# Fitting a nanobody to a bacterial histidine kinase

An aspartate sits in a loop between two methionines and their neighbors on the surface of this target, a histidine kinase from Pseudomonadota, offering a negative charge amid hydrophobic side chains. The binder was a nanobody of 122 residues. All structures and binding effects described here were predicted by computer rather than measured in a laboratory.

Target sequence, possibly a single domain of the kinase: MKPIIPRFLITLISASMFNYAYALEKSTEAEAIALIQKAQEYLKKNGMEKSIQEFNRLDSPFNSLSEMNKKGDLYLFSVDSKGYQAIHGKNPKIPGKVMLDMRDSDGVYIIKDLIKACMESKDGKGWTQYRWPNPVSKEVEVKRGYIEKVAGVDMCLGTGIYK

Starting nanobody: QVQLQESGGGLVQAGGSLRLSCAVSGSILNIPNIDWYRQAPGKQRELVASLTSSGSTYYADSVKGRFTITRDNAKNTVYLQMNSLKPEDTAVYYCHALNFRLGSEVIIDDYWGQGTQVTVSS

This is the structural model for those sequences.
């Protein structure tokens, strides 16, 4: 009773094309920097307590598809100088923990490298590279983390892109 | 499985000291982080101190300089020495063991003790 290219076939194609487009369209370095700039503005306006609550929401505009996260593959994380993580926009088990000694499969100390890029850099900003699960592909991929120091506090705020 | 048993809580006057103990037992595949959390009435549980598997330490700003976390490997016990105690340190203190690894995803296994009450009178 329904057309040969029915709702089922259209739905299947739409779902496949959506997943395909999502997997093919990754955020750029410029988009990662822009997200962190907006997060810093939010923090300055709203204060630390409200910002930590917002930045930890899985459905926050910072952590999901939105005008500031147009490809939906960016999310926020934080680290302080001792490896304490107050924020993680994808894994609610991470906030409130110290994971300083985490290593990727290449032996990279992910958290230590993030701290160094943020706190030992000339301008409080930097990039690092490590392997991390990609929530879209479900595979461990090379990720570049962009991280900035938050003025006046012991915190670095970051996001990452996959290569 | 990891099992954690806290001891050493109690009532103490402000300016006094207590030492909390966390006995660690059970099946451990990797040496975990051992942490102390606390929860005051009406507040969320907060990390107070962390001793990483490599021996690095973390202290919350509210306790830095007053609290010291240490480990006695022969006894499988982690201590929290609490000096210069203040009424705002009143809380239930929890020992916490944290294992984490990067596999096909980030795997986090955490274990909690039952807690021990610390009450600091003014």
């Amino acid at each position: 009773m329904k057309p040969i290219i029915p709702r089922f076939l259209i739905t299947l194609i739409s779902a496949s094309m959506f997943n395909y487009a999502y997997a093919l369209e990754k955020s750029t370095e410029a988009e990662a920097i822009a997200l962190i700039q907006k997060a810093q503005e939010y923090l300055k306006k709203n204060g630390m307590e409200k910002s930590i609550q917002e930045f930890n929401r899985l459905d926050s505009p910072f952590n999901s598809l939105s005008e500031m996260n147009k490809k939906g593959d960016l999310y926020l994380f934080s680290v302080d100088s001792k490896g304490y993580q107050a924020i993680h926009g994808k894994n609610p088990k991470i906030p409130g923990k110290v994971m300083l000694d985490m290593r990727d499969s290449d032996g990279v100390y992910i958290i230590k490298d993030l701290i160094k890029a943020c706190m030992e850099s000339k301008d409080g900003k930097g990039w690092t590279q490590y392997r991390w699960p990609n929530p879209v592909s479900k595979e461990v991929e090379v990720k570049r983390g962009y991280i900035e120091k938050v003025a006046g506090v012991d915190m670095c705020l970051g996001t990452g892109i996959y290569k | 499985q990891v099992q954690l048993q806290e001891s050493g809580g109690g009532l103490v006057q402000a300016g006094g000291s207590l030492r909390l103990s966390c006995a660690v037992s059970g099946s451990i595949l990797n040496i975990p982080n051992i942490d102390w959390y606390r929860q005051a009435p009406g507040k969320q549980r907060e990390l107070v101190a962390s001793l990483t598997s490599s021996g690095s330490t973390y202290y919350a700003d509210s306790v830095k300089g007053r609290f010291t976390i240490t480990r006695d490997n022969a006894k499988n016990t982690v201590y929290l020495q609490m000096n210069s105690l203040k009424p705002e340190d009143t809380a239930v203190y929890y020992c916490h063991a944290l294992n984490f690894r990067l596999g096909s995803e980030v795997i986090i296994d955490d274990y909690w003790g039952q807690g021990t009450q610390v009450t600091v009178s003014s």

Numbering is sequential along each chain rather than by an antibody scheme. In the starting model, the aspartate, target Asp101, formed hydrogen bonds with Thr52, Ser53 and Ser54 in the binder's CDR2 loop, while CDR3 lay across target Lys97, Met99, Met102, Trp132 and Pro133. Each variant was made from, and compared with, the working design, meaning the best one so far.

## Variant 1: binder positions 33 and 110

Changing asparagine 33 to leucine in CDR1 and aspartate 110 to threonine in CDR3 was predicted to diminish binding greatly. Binder Asn33 had formed a hydrogen bond to the backbone of target Val98, and Asp110 a salt bridge with target Lys97. Leucine's side chain cannot hydrogen-bond and threonine has no charge, so either loss may have mattered. The variant could not be placed reliably on the target, and the starting design was retained.

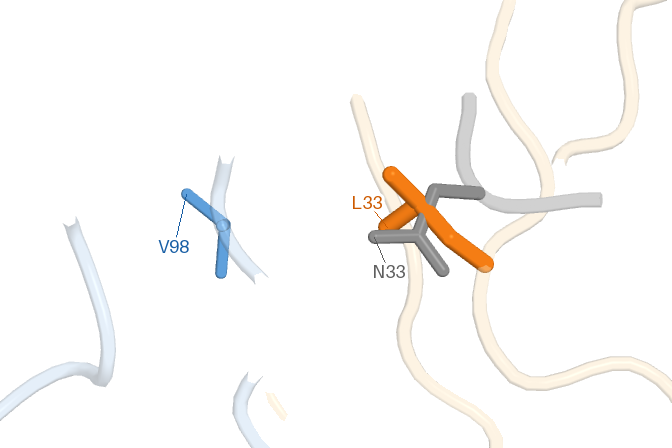
Asparagine 33 to leucine near target Val98, with the old side chain gray, the new one orange and the target blue. Only one of the repeated predictions is pictured each time, with dashes for its possible hydrogen bonds; the description keeps to bonds found in a majority of the models.

## Variant 2: binder position 103

With glycine 103 to arginine in CDR3, the modelled interface improved. Both residues only grazed target Val140, and binder Ile108 lost its packing against target Ile94, so the contacts did not explain the gain. This variant became the working design.

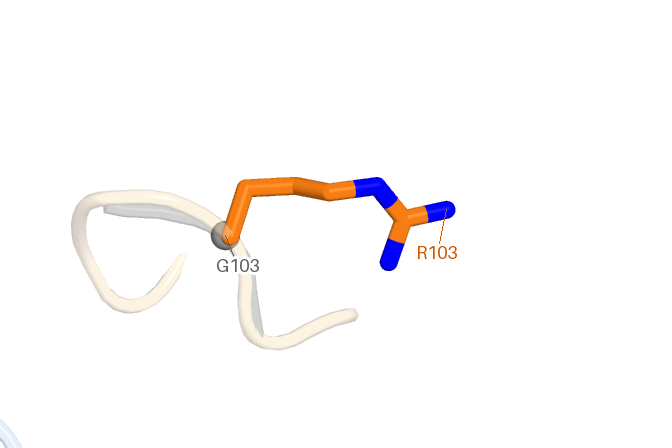
Glycine 103 to arginine, with no target residue near enough to draw.

## Variant 3: binder positions 33 and 100

Asparagine 33 to phenylalanine, together with phenylalanine 100 to valine in CDR3, gave a far poorer predicted binder. The new ring at 33 packed against target Val98, Met99 and Asp101 but gave up the backbone hydrogen bond. The smaller valine still touched target Met99 and Met102 but no longer reached Asp101. Added packing apparently could not offset these losses, and neither substitution was kept.

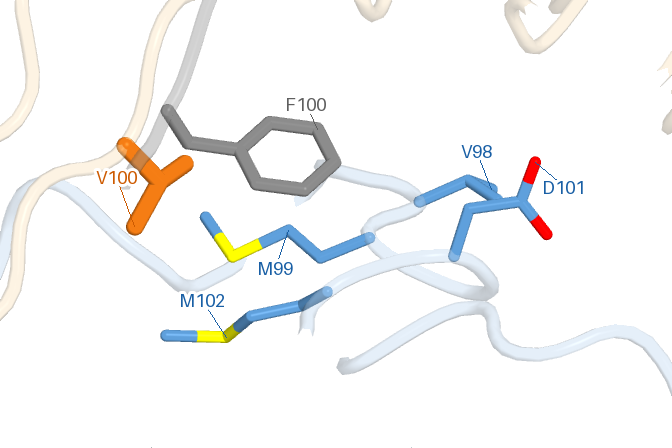
Phenylalanine 100 to valine beside target Val98, Met99, Asp101 and Met102.

## Variant 4: binder position 101

Arginine 101 to serine, in CDR3, was predicted to be tolerated, leaving binding essentially unchanged. The arginine had no consistent partner on the target, and the serine merely brushed target Met102, suggesting that this side chain contributed little. The working design kept its arginine.

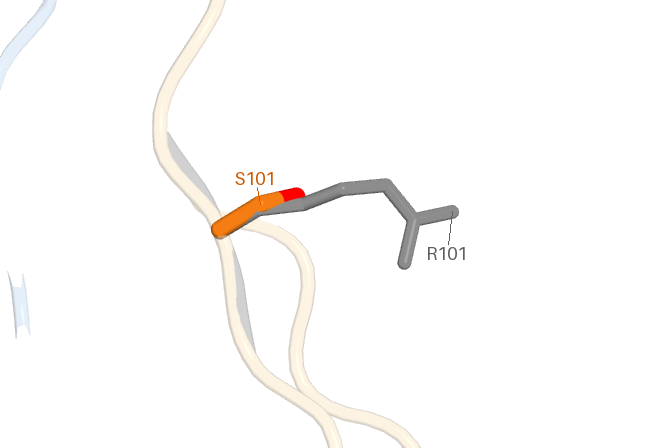
Arginine 101 to serine, with no target residue within drawing range.

## Variant 5: binder positions 54 and 102

The modelled interface deteriorated sharply with serine 54 to histidine in CDR2 and leucine 102 to tryptophan in CDR3. Histidine preserved the hydrogen bonding to target Asp101 and also packed against it. Leucine had rested on target Asp104 and Pro133, whereas tryptophan left Pro133 and spread over Met102, Asp104, Ile110 and Trp132. Either larger side chain may have strained the fit, although the contacts showed no clear fault. Both were discarded.

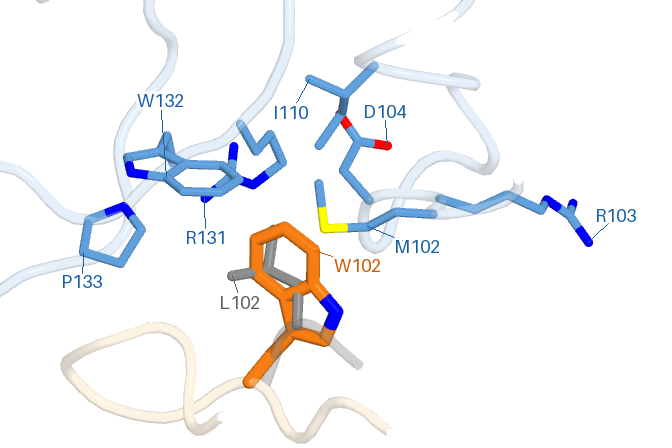
Leucine 102 to tryptophan among target Met102, Asp104, Ile110, Trp132 and Pro133.

## Variant 6: binder positions 98 and 100

A variant combining leucine 98 to isoleucine and phenylalanine 100 to histidine, both in CDR3, was predicted to bind much worse. Isoleucine kept the packing on target Lys97 and added Met99. Histidine retained only target Met102, losing Met99 and Asp101. A smaller, more polar ring plausibly suited the methionines less well, but the two effects could not be separated. The pair was dropped.

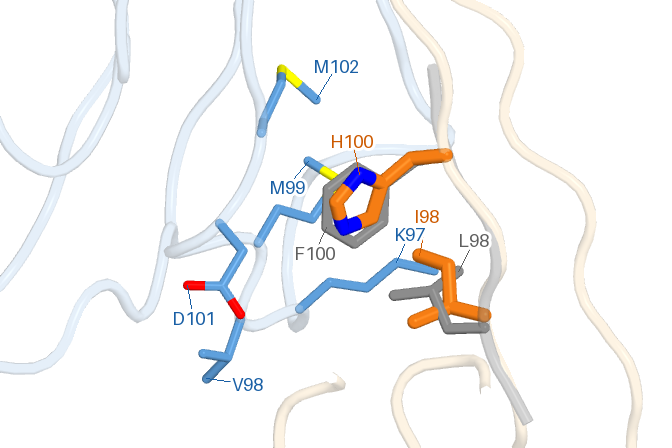
Leucine 98 to isoleucine and phenylalanine 100 to histidine near target Lys97, Met99, Asp101 and Met102.

## Variant 7: binder position 102

Leucine 102 to isoleucine was predicted to diminish binding. Isoleucine kept the contacts with target Asp104 and Pro133 and added Met102 and Trp132, so lost packing was not the explanation. It branches closer to the backbone than leucine does, which may have suited the loop less well. Leucine stayed.

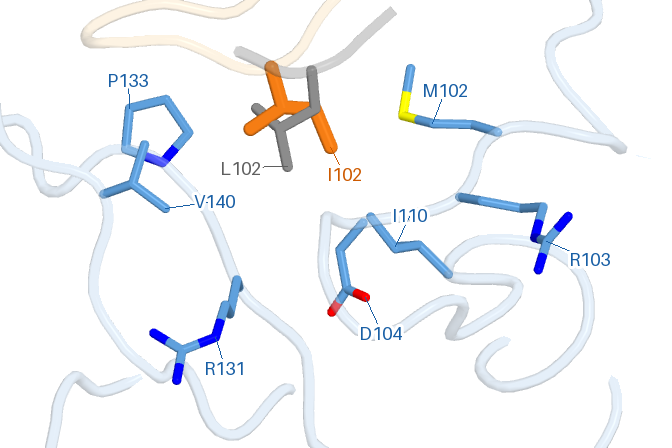
Leucine 102 to isoleucine near target Met102, Asp104, Pro133 and Val140.

## Variant 8: binder positions 58 and 108

Tyrosine 58 to arginine in CDR2, paired with isoleucine 108 to threonine in CDR3, was predicted to be severely damaging. Arginine gained a salt bridge with target Asp80 and still packed on Lys82 and Tyr84, but lost the tyrosine's contact with Val98. Isoleucine had packed on target Lys93 and Met99, whereas threonine only skimmed Lys93 and Lys97. The new charge pair seemingly could not replace the hydrophobic contacts, and neither change was adopted.

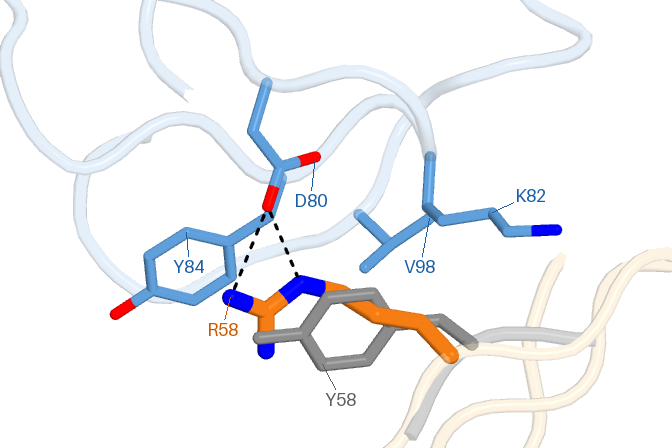
Tyrosine 58 to arginine beside target Asp80, Lys82, Tyr84 and Val98.

## Variant 9: binder positions 100 and 106

Predicted binding held steady after phenylalanine 100 to tyrosine and valine 106 to leucine, both in CDR3. Tyrosine still packed on target Met99 and Met102 and added hydrogen bonds to the backbone of Met99 and Asp101. Position 106 shifted from target Trp132 and Pro133 to Ile94 and Met102. Retaining an aromatic ring and a hydrophobic side chain may have made this an even trade. The working design was unchanged.

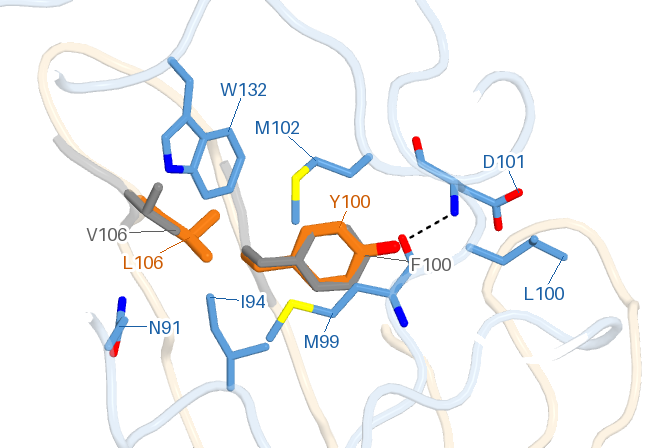
Phenylalanine 100 to tyrosine and valine 106 to leucine near target Ile94, Met99, Asp101, Met102 and Trp132.

## Variant 10: binder position 58

Tyrosine 58 to glutamine produced a much poorer predicted binder. The tyrosine had spanned target Lys82, Tyr84 and Val98, but glutamine touched only Lys82. Because this substitution stood alone, it showed the importance of Tyr58 in the model, probably as a broad, flat packing surface. Tyrosine was retained.

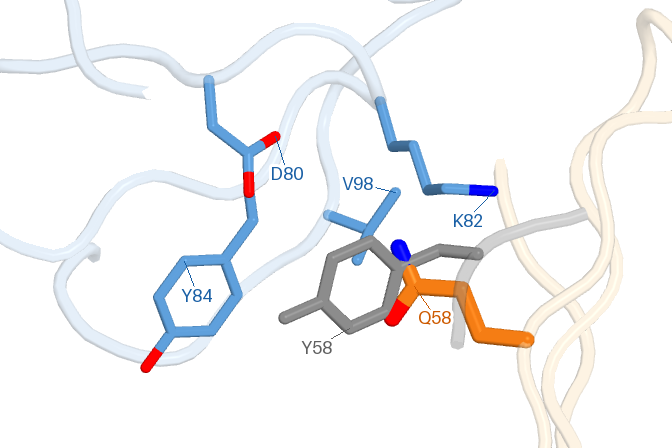
Tyrosine 58 to glutamine facing target Asp80, Lys82, Tyr84 and Val98.

## Variant 11: binder position 96

After histidine 96 to lysine, at the base of CDR3, the modelled interface deteriorated badly. Histidine had made only slight contact with target Lys97, and lysine placed a like charge close to it. Binder Tyr37 also lost its hydrogen bond to the backbone of target Gly96, and binder Ile108 left target Met99. Repulsion was the likely cause, and the substitution was rejected.

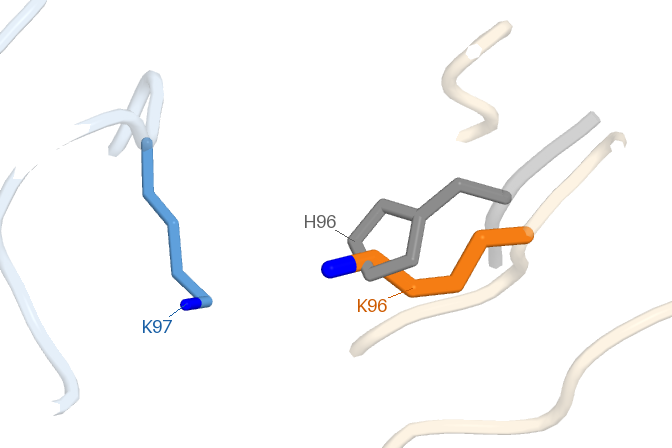
Histidine 96 to lysine next to target Lys97.

## Variant 12: binder position 110

The variant carrying aspartate 110 to asparagine was predicted to bind worse. In the working design the aspartate only grazed target Lys97, as did the asparagine. Since the two are similar in shape, the result suggested that a negative charge helped near this lysine even without a close salt bridge. Aspartate remained.

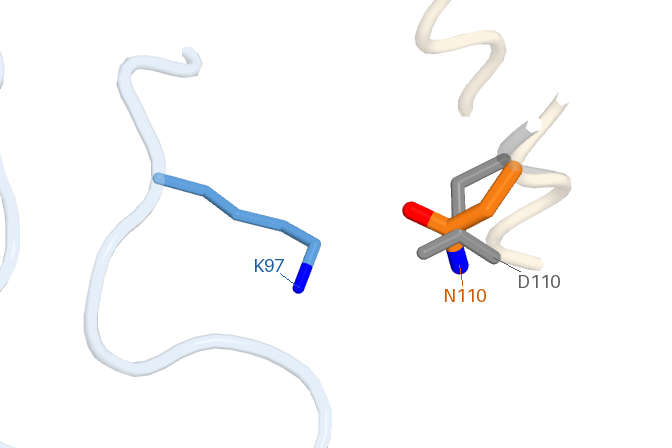
Aspartate 110 to asparagine near target Lys97.

## Variant 13: binder positions 50 and 57

Serine 50 to glutamate and threonine 57 to isoleucine, both in CDR2, were together predicted to be highly damaging. Like the serine, glutamate packed on target Val98, but it pressed a charge against a hydrophobic side chain, which may have been costly. Isoleucine lost the threonine's faint contact with target Lys82. Neither was carried forward.

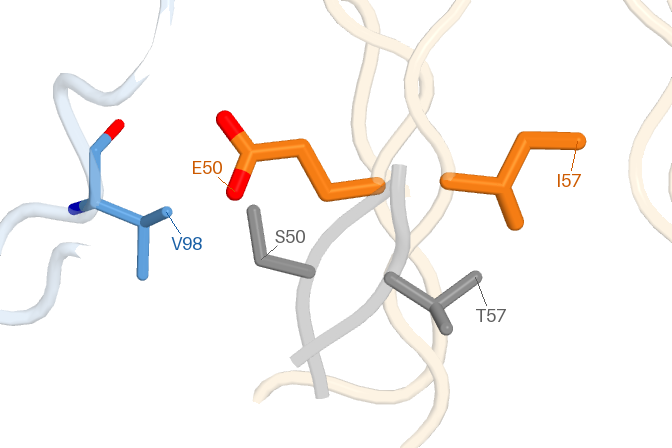
Serine 50 to glutamate and threonine 57 to isoleucine, shown with target Val98.

## Variant 14: binder positions 32 and 104

Proline 32 to leucine in CDR1, with serine 104 to arginine in CDR3, was predicted to boost binding. Proline had made no lasting contact, whereas leucine packed on target Met99 and Met102. Arginine, like serine, only brushed target Val140. Binder Phe100 exchanged target Asp101 for Trp132, and binder Ile108 gained packing on target Ile94 and a backbone hydrogen bond to Lys93. Better coverage of the methionines was a plausible explanation, though neither substitution was tested alone. Both entered the working design.

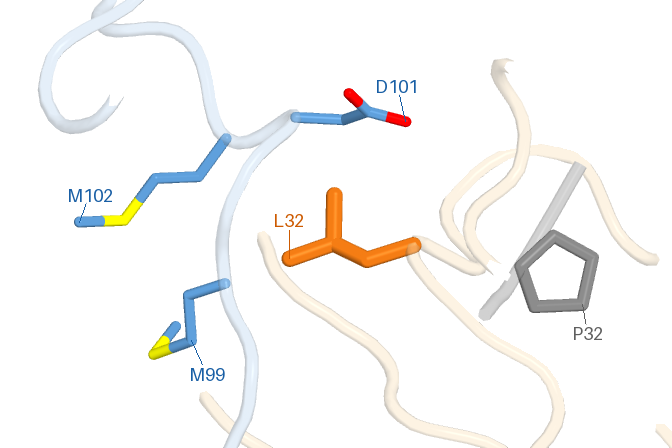
Proline 32 to leucine beside target Met99, Asp101 and Met102, with the earlier binder superimposed on the new pose.

## Variant 15: binder position 102

Leucine 102 to isoleucine, made in the new working design, again gave a poorer predicted binder. Isoleucine kept the leucine's contacts with target Asp104 and Trp132 and added Pro133 and Val140, while binder Arg104 formed a salt bridge with target Glu139. These gains did not explain the decline, which again hinted at a preference for leucine's shape. Leucine was kept.

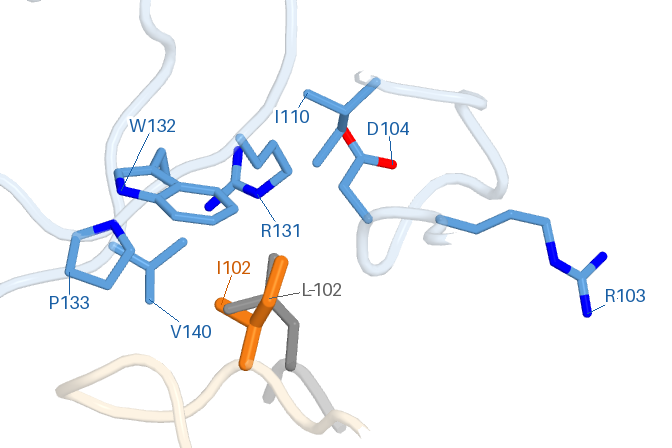
Leucine 102 to isoleucine among target Asp104, Trp132, Pro133 and Val140.

## Variant 16: binder positions 58 and 100

Combining tyrosine 58 to phenylalanine with phenylalanine 100 to tyrosine was predicted to diminish binding. The ring at 58 still covered target Lys82, Tyr84 and Val98. Tyrosine at 100 kept target Met102 and hydrogen-bonded to the backbone of target Arg103, but left Met99 and Trp132. Tyrosine there had been tolerated in variant 9, in a different background, so the loss could not be assigned to either change. Both were set aside.

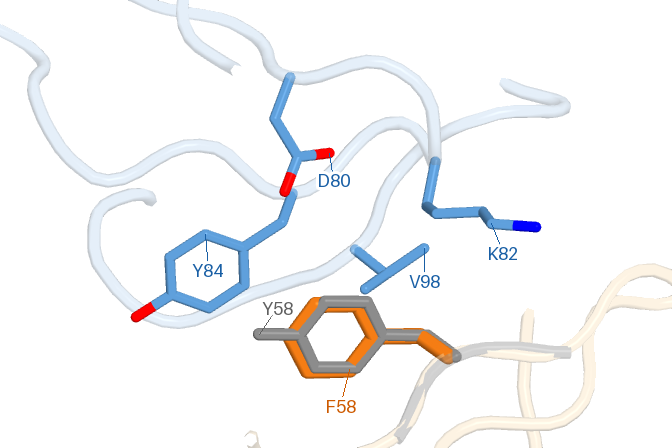
Tyrosine 58 to phenylalanine against target Asp80, Lys82, Tyr84 and Val98.

## Variant 17: binder positions 100 and 110

With phenylalanine 100 to glutamine and aspartate 110 to glutamine, the nanobody was predicted to bind worse. Glutamine at 100 kept target Met102 and hydrogen-bonded to the backbone of target Arg103, but lost Met99 and Trp132. At 110, the working design's salt bridge with target Lys97 gave way to a hydrogen bond and packing. Neutral amides apparently replaced the ring and the charge incompletely, and the working design stood.

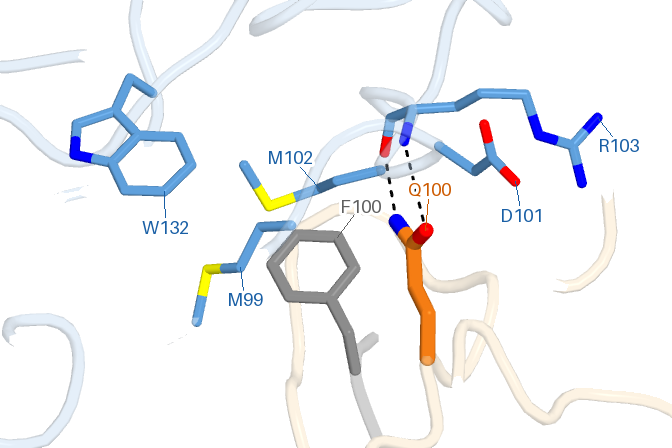
Phenylalanine 100 to glutamine near target Met99, Asp101, Met102, Arg103 and Trp132.

## Variant 18: binder positions 56 and 104

Serine 56 to asparagine in CDR2, together with arginine 104 to serine, was predicted to be damaging. Asparagine packed on target Leu100, which serine had scarcely reached, and position 104 remained in marginal contact with target Val140. The contacts did not account for the result. Arg104 may have been useful, but the accompanying change left that uncertain. Neither substitution was kept.

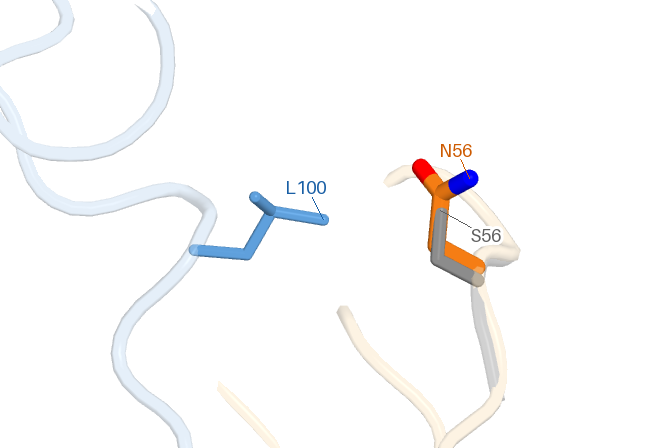
Serine 56 to asparagine beside target Leu100.

## The resulting design

The best design was variant 14, carrying proline 32 to leucine, glycine 103 to arginine and serine 104 to arginine. It was predicted to bind better than the starting nanobody, and its interface was modelled with confidence.

Final nanobody: QVQLQESGGGLVQAGGSLRLSCAVSGSILNILNIDWYRQAPGKQRELVASLTSSGSTYYADSVKGRFTITRDNAKNTVYLQMNSLKPEDTAVYYCHALNFRLRREVIIDDYWGQGTQVTVSS

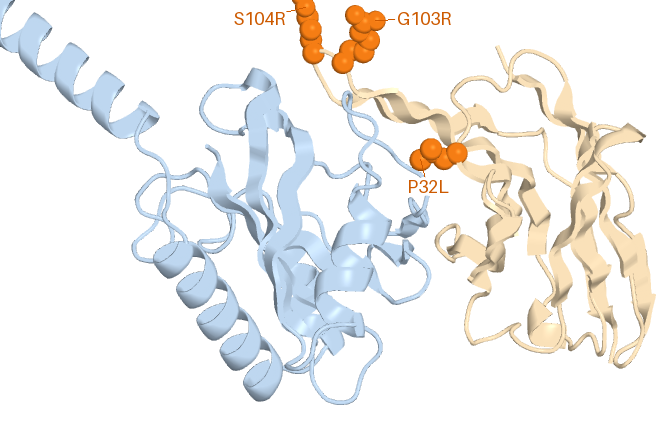
The final complex, with the target pale blue, the binder pale orange and side chains that differ from the start as orange spheres.

## What this target favors

The predictions favored hydrophobic cover for target Met99, Met102 and Trp132, supplied by binder Leu32 and a large ring at 100, with Leu102, Val106 and Ile108 packing around them. They also favored tyrosine at binder 58 across target Lys82, Tyr84 and Val98, and aspartate at binder 110 opposite target Lys97. Binder Asn33 hydrogen-bonded to the backbone of target Val98, and the small hydroxyl-bearing residues at binder 52 to 54 engaged target Asp101, although none of these was tested alone. Arginine was predicted to be advantageous at binder 103, and possibly at 104, for reasons the contacts did not reveal.

The clearest substitutions to avoid were lysine at binder 96, glutamine at 58, isoleucine at 102 and asparagine at 110. Paired substitutions also cautioned against hydrophobic residues at 33, a charge at 50, and smaller or more polar replacements at 100 and 108. Extra contacts alone did not reliably make a better predicted binder.